User: The surface this nanobody covers is a patch of helices and loops, mixing charged and hydrophobic side chains, on bacterial D,D-heptose 1,7-bisphosphate phosphatase.

Target: MMKKTIFLDRDGVISKYYPGDWTKKWKEFSFLPGVKDALEKLTRANYQIVIISNQAGVSKGLFGLKALRKITKRMKEELRKSGGRIKKVYYCPHQDEDNCSGRKPKVGLFKKAEKDLGYINFEQTFFVGDSEIDILAGKNIGTKTILVLTGKIKSKEETKNWQKQLDYVTTDLPSAVEIILNPPSS

Starting nanobody: QVQLVETGGGLVQAGGSLRLSCAASGNTFGLIHMGWYRQAPGKQRELVAAISSDGATGYADSVQGRFTISRDNAKNAVYLQMNSLTPEDTAVYFCNARVLGASPYAGAKTYWGQGTQVTVSS

Predicted structure:
């Protein structure tokens, strides 16, 4: 039986985005409005929720893997209290010059998720992100793509040069989840 | 460009077996998935079975336990062993391949074979 999977970025989708900076400890992590309920809805609809996030702050020495694991553990605990269940979280801790195959827009972490979780029909799933890098990663591995405006990109007009790569633009993750659960007929 | 060639379709009695084969040729760099879809008359094309380059498999619920997909990476070939066939399995079966784009802006591409008829008589 093939399970339904959804791919999400973390910063600017689930949690507050800090321009030019990172969430380096738990007290800097805040859920964006409506995210806990949105993730509960996906969980109740039997989606495997997979997070794929670039975290170059680690290789830049701004925080360590232990801090990243602590943030992740607490995030998952808070979501569980609201009924949301994250299946796996994948981080790339590297910078661009490290040439890591897991750093978005490269797709190595999507392939790792498939190796860990079983076959994923990428063309039948979504990647929800807040930046061009996310949308290009989704396009490259072949997901449908949803841009939210709660992170790096604040308006649809900022997408002029790459909007052909977008399947949907929504205000936030709750709105993206409505698309995922009730896809428009075409 | 990738070309897909299916073989192995035909007529079989209910309860019988068939084995489909598909080989990919052309520019197969970046090939990540191969699989089978089917389309019965008046119905939409549906996924039957798929396999990743790392060997991860997926099956539609209607064929789980009866069909087995396998692959030969050296030949870029995929095989579908279909056992315990029923008339509901009657359809055109299409081989499918998914290839990563050369760059993120190119996107992933999906290629289809011409299809092979499978007919299961009662």
């Amino acid at each position: 039986m093939m399970k339904k999977t959804i791919f999400l970025d973390r910063d600017g989708v689930i949690s507050k985005y800090y321009p030019g900076d990172w969430t380096k400890k738990w007290k800097e992590f805040s859920f964006l409005p409506g995210v806990k309920d949105a993730l509960e809805k996906l969980t109740r609809a039997n989606y495997q929720i997979v997070i794929i996030s670039n975290q170059a702050g680690v290789s830049k020495g701004l925080f360590g893997l232990k801090a990243l694991r602590k943030i992740t553990k607490r995030m998952k605990e808070e979501l569980r209290k609201s009924g949301g269940r994250i299946k796996k979280v994948y981080y790339c801790p590297h910078q661009d010059e490290d040439n890591c195959s897991g750093r978005k827009p490269k797709v190595g972490l999507f392939k790792k998720a498939e190796k860990d979780l079983g076959y994923i029909n990428f063309e039948q799933t979504f990647f929800v992100g807040d930046s061009e890098i996310d949308i290009l990663a989704g396009k490259n591995i072949g997901t449908k793509t949803i841009l939210v405006l709660t992170g790096k990109i604040k308006s649809k007009e900022e997408t002029k040069n790459w909007q052909k790569q977008l399947d949907y633009v929504t205000t936030d993750l709750p709105s993206a989840v409505e698309i995922i659960l009730n896809p428009p007929s075409s | 460009q990738v070309q897909l060639v299916e073989t192995g379709g035909g007529l079989v009695q209910a309860g019988g077996s068939l084995r489909l084969s598909c080989a990919a040729s052309g520019n197969t760099f970046g090939l990540i998935h191969m699989g089978w879809y089917r389309q019965a008359p008046g119905k939409q094309r549906e996924l039957v079975a798929a396999i990743s380059s790392d060997g991860a498999t997926g099956y539609a619920d209607s064929v789980q336990g009866r069909f087995t997909i396998s692959r030969d990476n050296a030949k870029n070939a995929v095989y579908l062993q279909m056992n315990s066939l029923t008339p509901e399995d009657t359809a055109v079966y299409f081989c499918n391949a998914r290839v990563l784009g050369a760059s993120p802006y190119a996107g992933a591409k999906t290629y289809w074979g011409q299809g092979t008829q499978v007919t299961v008589s009662s």

How are its mutants judged?

Model: Each is compared with the template, meaning the best design so far. All structures and effects on binding described here come from computation, with nothing measured. Numbering is sequential along each chain and follows no antibody scheme.

User: What does A102V+S103T do in CDR3?

Model: It ranks about the same, so the template stays. Binder position 102 has no lasting contact as alanine or valine, and Thr103 only grazes target Asn140, as serine does.

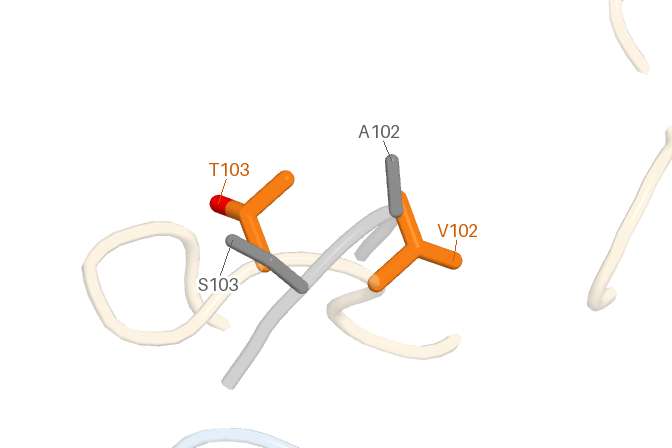
A102V+S103T, with old side chains gray and new ones orange; target residues, blue in close-ups, are too distant to be drawn here. Only one of the repeated predictions is pictured each time, with dashes for its possible hydrogen bonds; the description keeps to bonds found in a majority of the models.

User: And G107W+A108H, further along that loop?

Model: This mutant ranks worse. Trp107 reaches target Gln165, while His108 still hydrogen-bonds to the backbone of target Lys139 and adds packing against Asn140. The added contacts leave the decline unexplained.

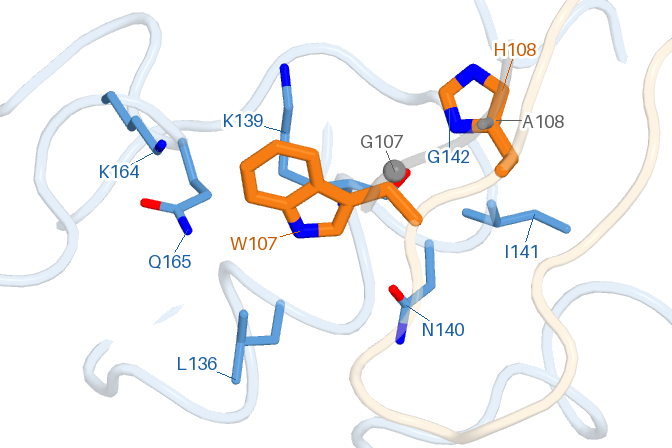
G107W+A108H, with target residues including Lys139, Asn140 and Gln165.

User: What about H33N+S52R, in CDR1 and CDR2?

Model: It ranks far worse, and no reliable binding pose emerges. In the template, His33 hydrogen-bonds to target Glu114 and lies against Tyr119 and Phe122, whereas binder Ser52 hardly reaches the surface. Losing the histidine ring may be costly, but the bulky arginine could also be responsible.

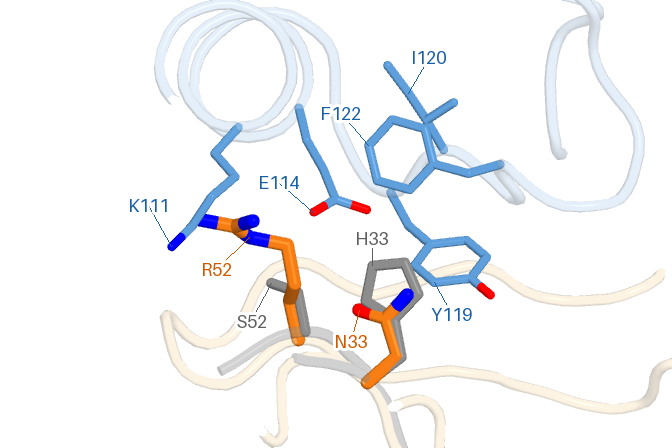
H33N+S52R laid onto the template's pose, near target Glu114, Tyr119 and Phe122.

User: How does I32Y fare in CDR1?

Model: Far worse is how it ranks. Ile32 only brushes target Ile141, and the tyrosine mutant cannot be placed with confidence, so the contacts offer no explanation.

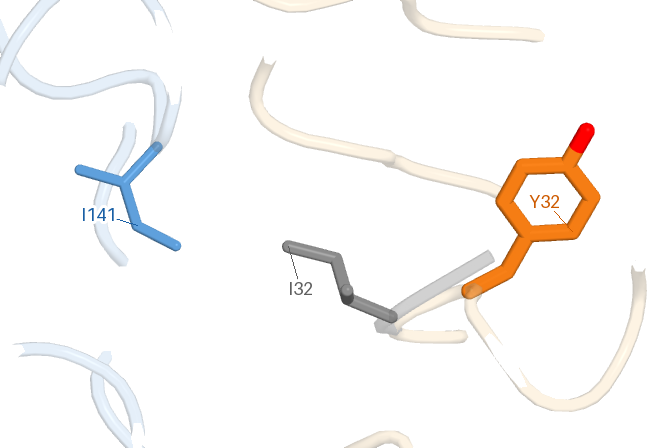
I32Y laid onto the template's pose, beside target Ile141.

User: And G58N in CDR2?

Model: That also ranks far worse, with an uncertain pose. Gly58 sits at the fringe of target Met2 and Tyr119, where a side chain might disturb the way the nanobody settles.

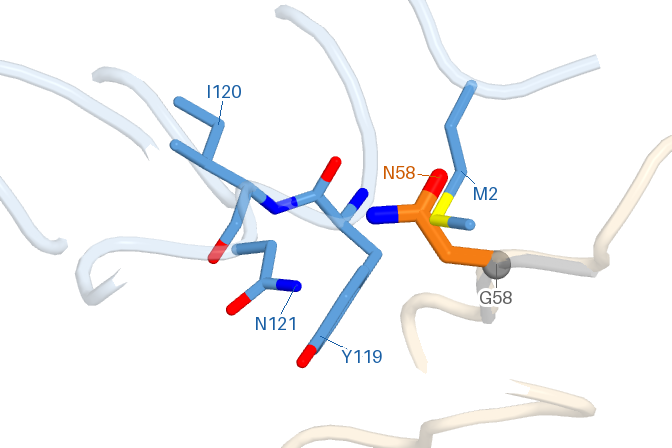
G58N laid onto the template's pose, with target Met2, Tyr119, Ile120 and Asn121.

User: What happens with A56V, in the same loop?

Model: It ranks better and becomes the template. Alanine rests on target Gly118 and Tyr119; valine keeps both and extends to Glu114, suggesting that a small branched side chain fills this spot more fully. Elsewhere, binder Ile32 settles against target Phe122 and Ile141, while binder Gln64 loses its hydrogen bond to the backbone of target Met1.

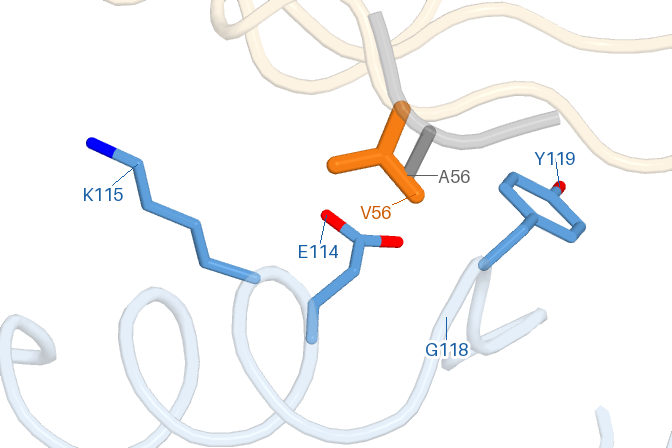
A56V, with target Glu114, Lys115, Gly118 and Tyr119.

User: How about I32S+Y105P?

Model: The pair ranks worse. Ser32 gives up the packing on target Phe122 and Ile141. In CDR3, Pro105 loses tyrosine's hydrogen bonds to target Glu132 and Gln165, along with its contact with Leu136. Both substitutions strip away interactions, so either could account for the drop.

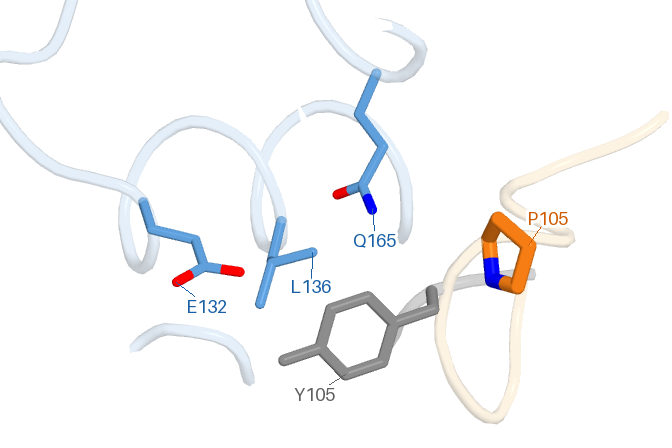
Y105P, with target Glu132, Leu136 and Gln165.

User: What comes of R98M+L100I in CDR3?

Model: This one ranks better, and both substitutions join A56V in the template. Met98 touches target Glu123 without arginine's salt bridge, and Ile100 keeps target Val107 but loses Ile141. Next door, binder Gly101 gains a backbone-to-backbone hydrogen bond with target Asn140. The loop may sit more favorably, though neither substitution can take the credit alone.

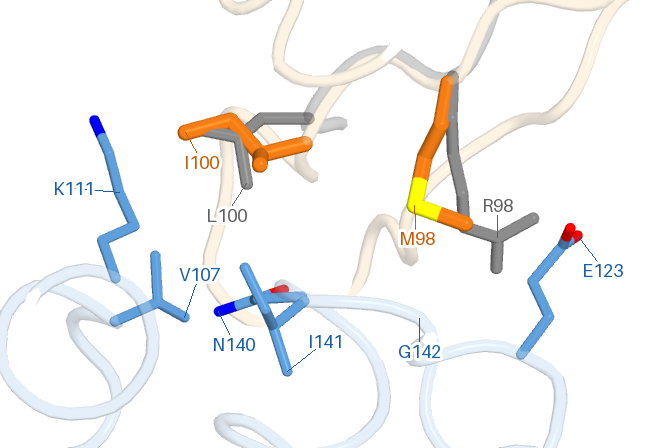
R98M+L100I, with target residues including Val107, Glu123, Asn140 and Ile141.

User: And F29K+I32Y in CDR1?

Model: It ranks better, so both are carried forward. Position 29 makes no persistent contact before or after. Where Ile32 only skims the surface, Tyr32 lies against target Lys111, Glu114 and Ile141 and hydrogen-bonds to Glu114, a plausible fit for a ring with a polar tip. Yet I32Y alone ranks far worse in the starting design, so its value seems to depend on Lys29, the earlier substitutions or both.

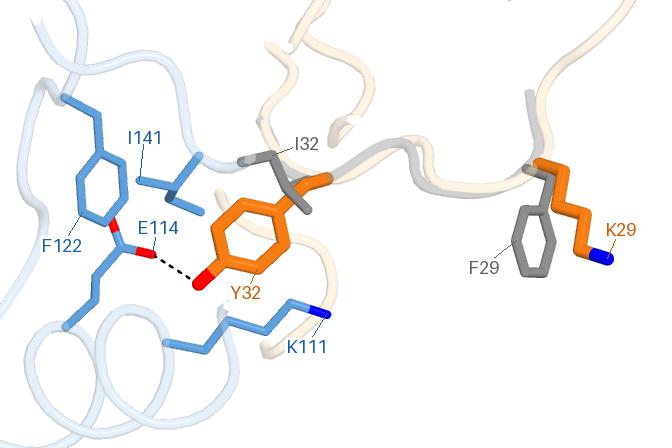
F29K+I32Y, with target Lys111, Glu114, Phe122 and Ile141.

User: What does A50L+Y105H give?

Model: A mutant that ranks worse. In CDR2, Leu50 rests on target Tyr119 just as alanine does. His105 loses tyrosine's hold on target Glu132 and Leu136, while binder Ser103 picks up target Leu136 and Asn140. Those replacements may fall short, or leucine may fit less well.

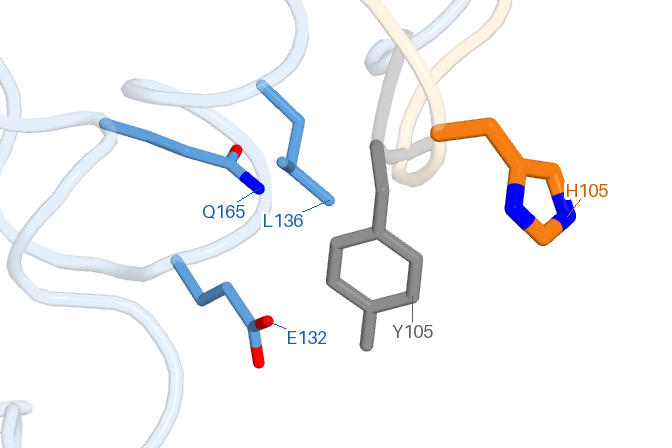
Y105H, with target Glu132, Leu136 and Gln165.

User: How does G101N compare?

Model: The ranking is essentially unchanged, and glycine stays. Asn101 loses the backbone hydrogen bond to target Asn140, and binder Ile100 slips off target Lys111, which suggests that neither contact is essential.

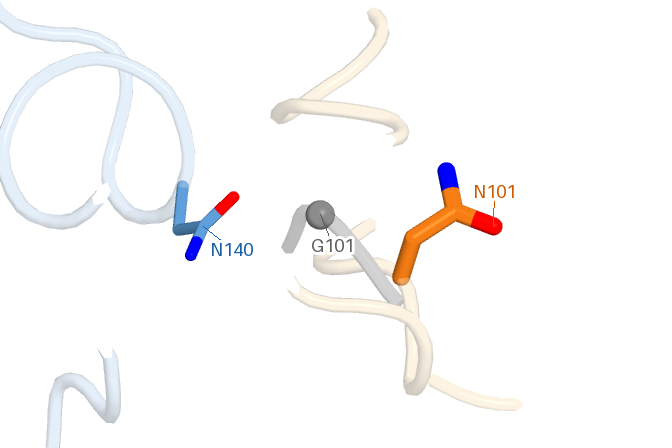
G101N, beside target Asn140.

User: What about Y105W+G107L?

Model: Together they rank worse. Trp105 holds neither Glu132 nor Leu136 of the target, while Leu107 leans on target Lys139, which glycine only grazes. Binder Tyr32 also loses its packing against target Glu114. Extra bulk at either position may unsettle the fit.

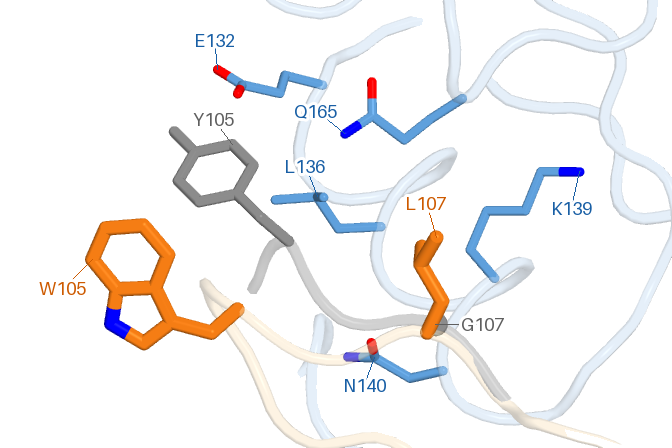
Y105W+G107L, with target residues including Glu132, Leu136 and Lys139.

User: And V56E+P104D?

Model: This mutant ranks far worse. Glu56 retains target Glu114 and Lys115 but leaves Gly118 and Tyr119. In CDR3, Asp104 finds no stable partner, where proline has only glancing contacts. Lost hydrophobic packing and an acid placed beside target Glu114 are plausible causes, although the aspartate may contribute.

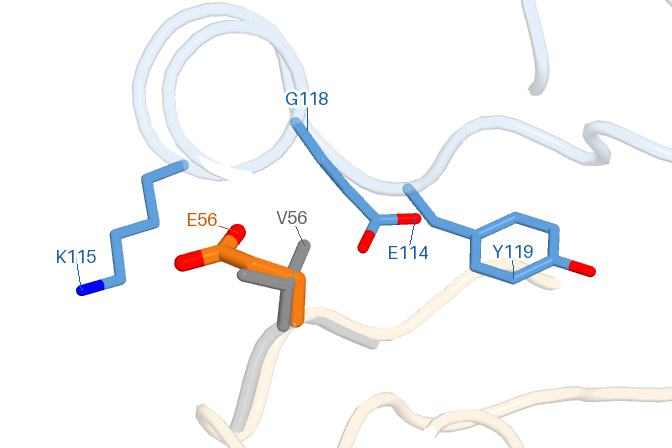
V56E, with target Glu114, Lys115, Gly118 and Tyr119.

User: How does D54S+M98R turn out?

Model: It ranks worse. Arg98 restores the salt bridge to target Glu123 and hydrogen-bonds to the backbone of Gly142. However, Ser54 in CDR2 scarcely reaches target Lys115, which aspartate lies against, and binder His33 loses packing on target Glu114. Removing a negative charge near that lysine may hurt, or arginine may suit its position less than methionine.

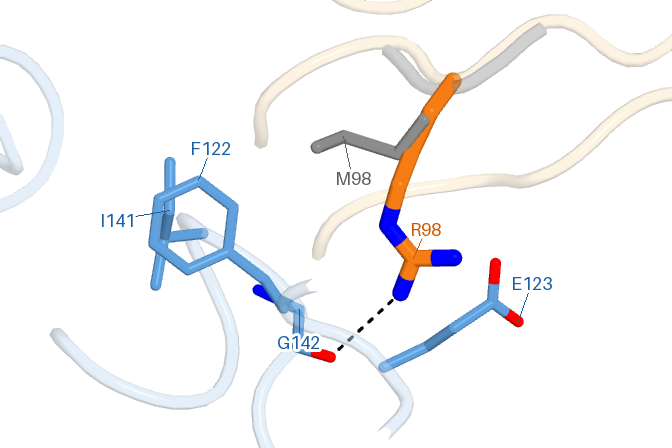
M98R, with target Phe122, Glu123, Ile141 and Gly142.

User: What is the effect of G58A+A108R?

Model: The result ranks worse than the template. Ala58 presses on target Met2 and Tyr119. Arg108 keeps the backbone bond to target Lys139, adds a salt bridge with Glu123, and contacts Ile141 and Gly142. These gains do not explain the outcome, though it fits the idea that binder position 58 prefers glycine.

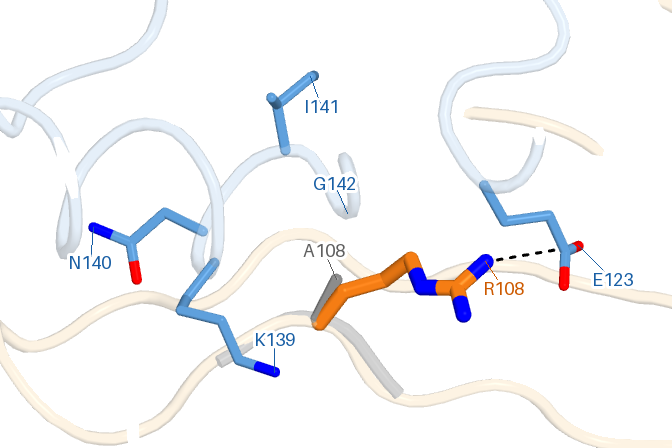
A108R, with target residues including Glu123, Lys139, Ile141 and Gly142.

User: And Y59F+Y105E?

Model: It ranks about level, leaving the template in place. Either ring at CDR2 position 59 merely brushes target Met2. Glu105 loses target Glu132 and Leu136, while the backbone of binder Pro104 gains a hydrogen bond to target Gln165. That bond may compensate, or the tyrosine's contacts may matter less than they appear to.

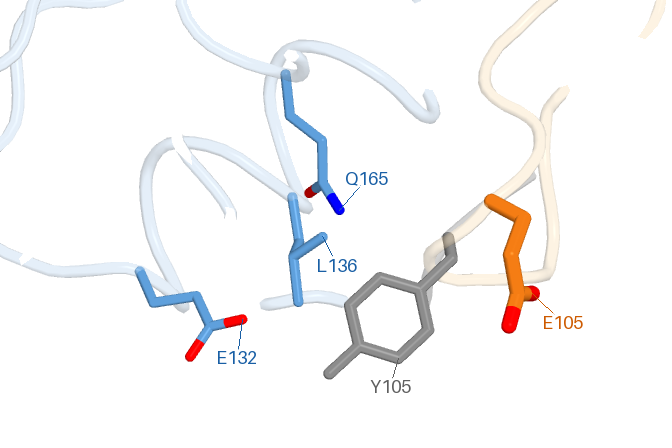
Y105E, with target Glu132, Leu136 and Gln165.

User: What does Y32K+G58F do?

Model: It ranks far worse. Lys32 forms a salt bridge with target Glu114 and still touches Lys111, but loses Ile141. Phe58 lies against target Met2 and Tyr119, while binder Val56 loses target Glu114 and Lys115. Removing the tyrosine ring, displacing CDR2 with a large side chain, or both could be to blame.

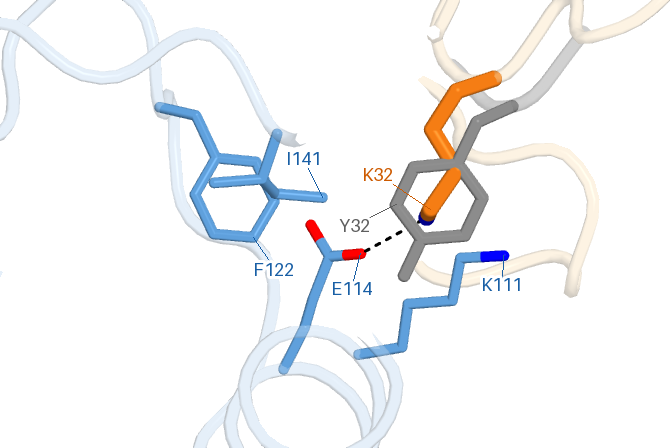
Y32K, with target Lys111, Glu114, Phe122 and Ile141.

User: Which design is best overall?

Model: The one carrying F29K+I32Y+A56V+R98M+L100I. It ranks far better than the start, and its interface is predicted with confidence.

Final nanobody: QVQLVETGGGLVQAGGSLRLSCAASGNTKGLYHMGWYRQAPGKQRELVAAISSDGVTGYADSVQGRFTISRDNAKNAVYLQMNSLTPEDTAVYFCNAMVIGASPYAGAKTYWGQGTQVTVSS

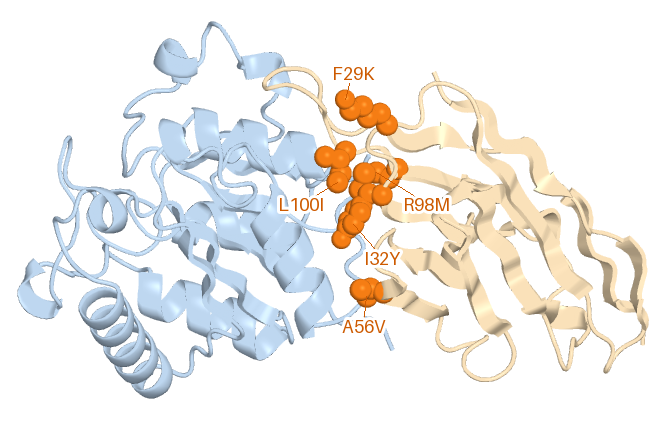
The whole final complex, with the target pale blue, the binder pale orange and the side chains that differ from the start as orange spheres.

User: So what does this target want from a binder?

Model: The predictions favor close packing around target Glu114 and Tyr119. Binder Tyr32 and His33 supply rings that also hydrogen-bond to that glutamate, although the tyrosine is favored only alongside other substitutions. A small hydrophobic side chain suits binder position 56, where valine is the only improvement traced to a single substitution. Binder Leu47 and Ala50 add to the cover over target Tyr119, and binder Asp54 sits against target Lys115.

In CDR3, the favored pairing is Met98 with Ile100, the latter resting on target Val107, Lys111 and Ile141. The loop's backbone bonds to target Lys139 and Asn140, and binder Tyr105 reaches target Glu132 and Leu136. Some mutants lose the bond to Asn140 or the tyrosine's contacts and still hold their rank.

The predictions argue against replacing binder Gly58, since every mutant that does so ranks worse or far worse. Less certainly, because the substitutions come in pairs, they disfavor an acid at position 56, loss of the ring at 32 or 33, and bulk at 107 or 108. An added salt bridge is no guarantee of stronger predicted binding: each mutant that gains one here ranks below its template.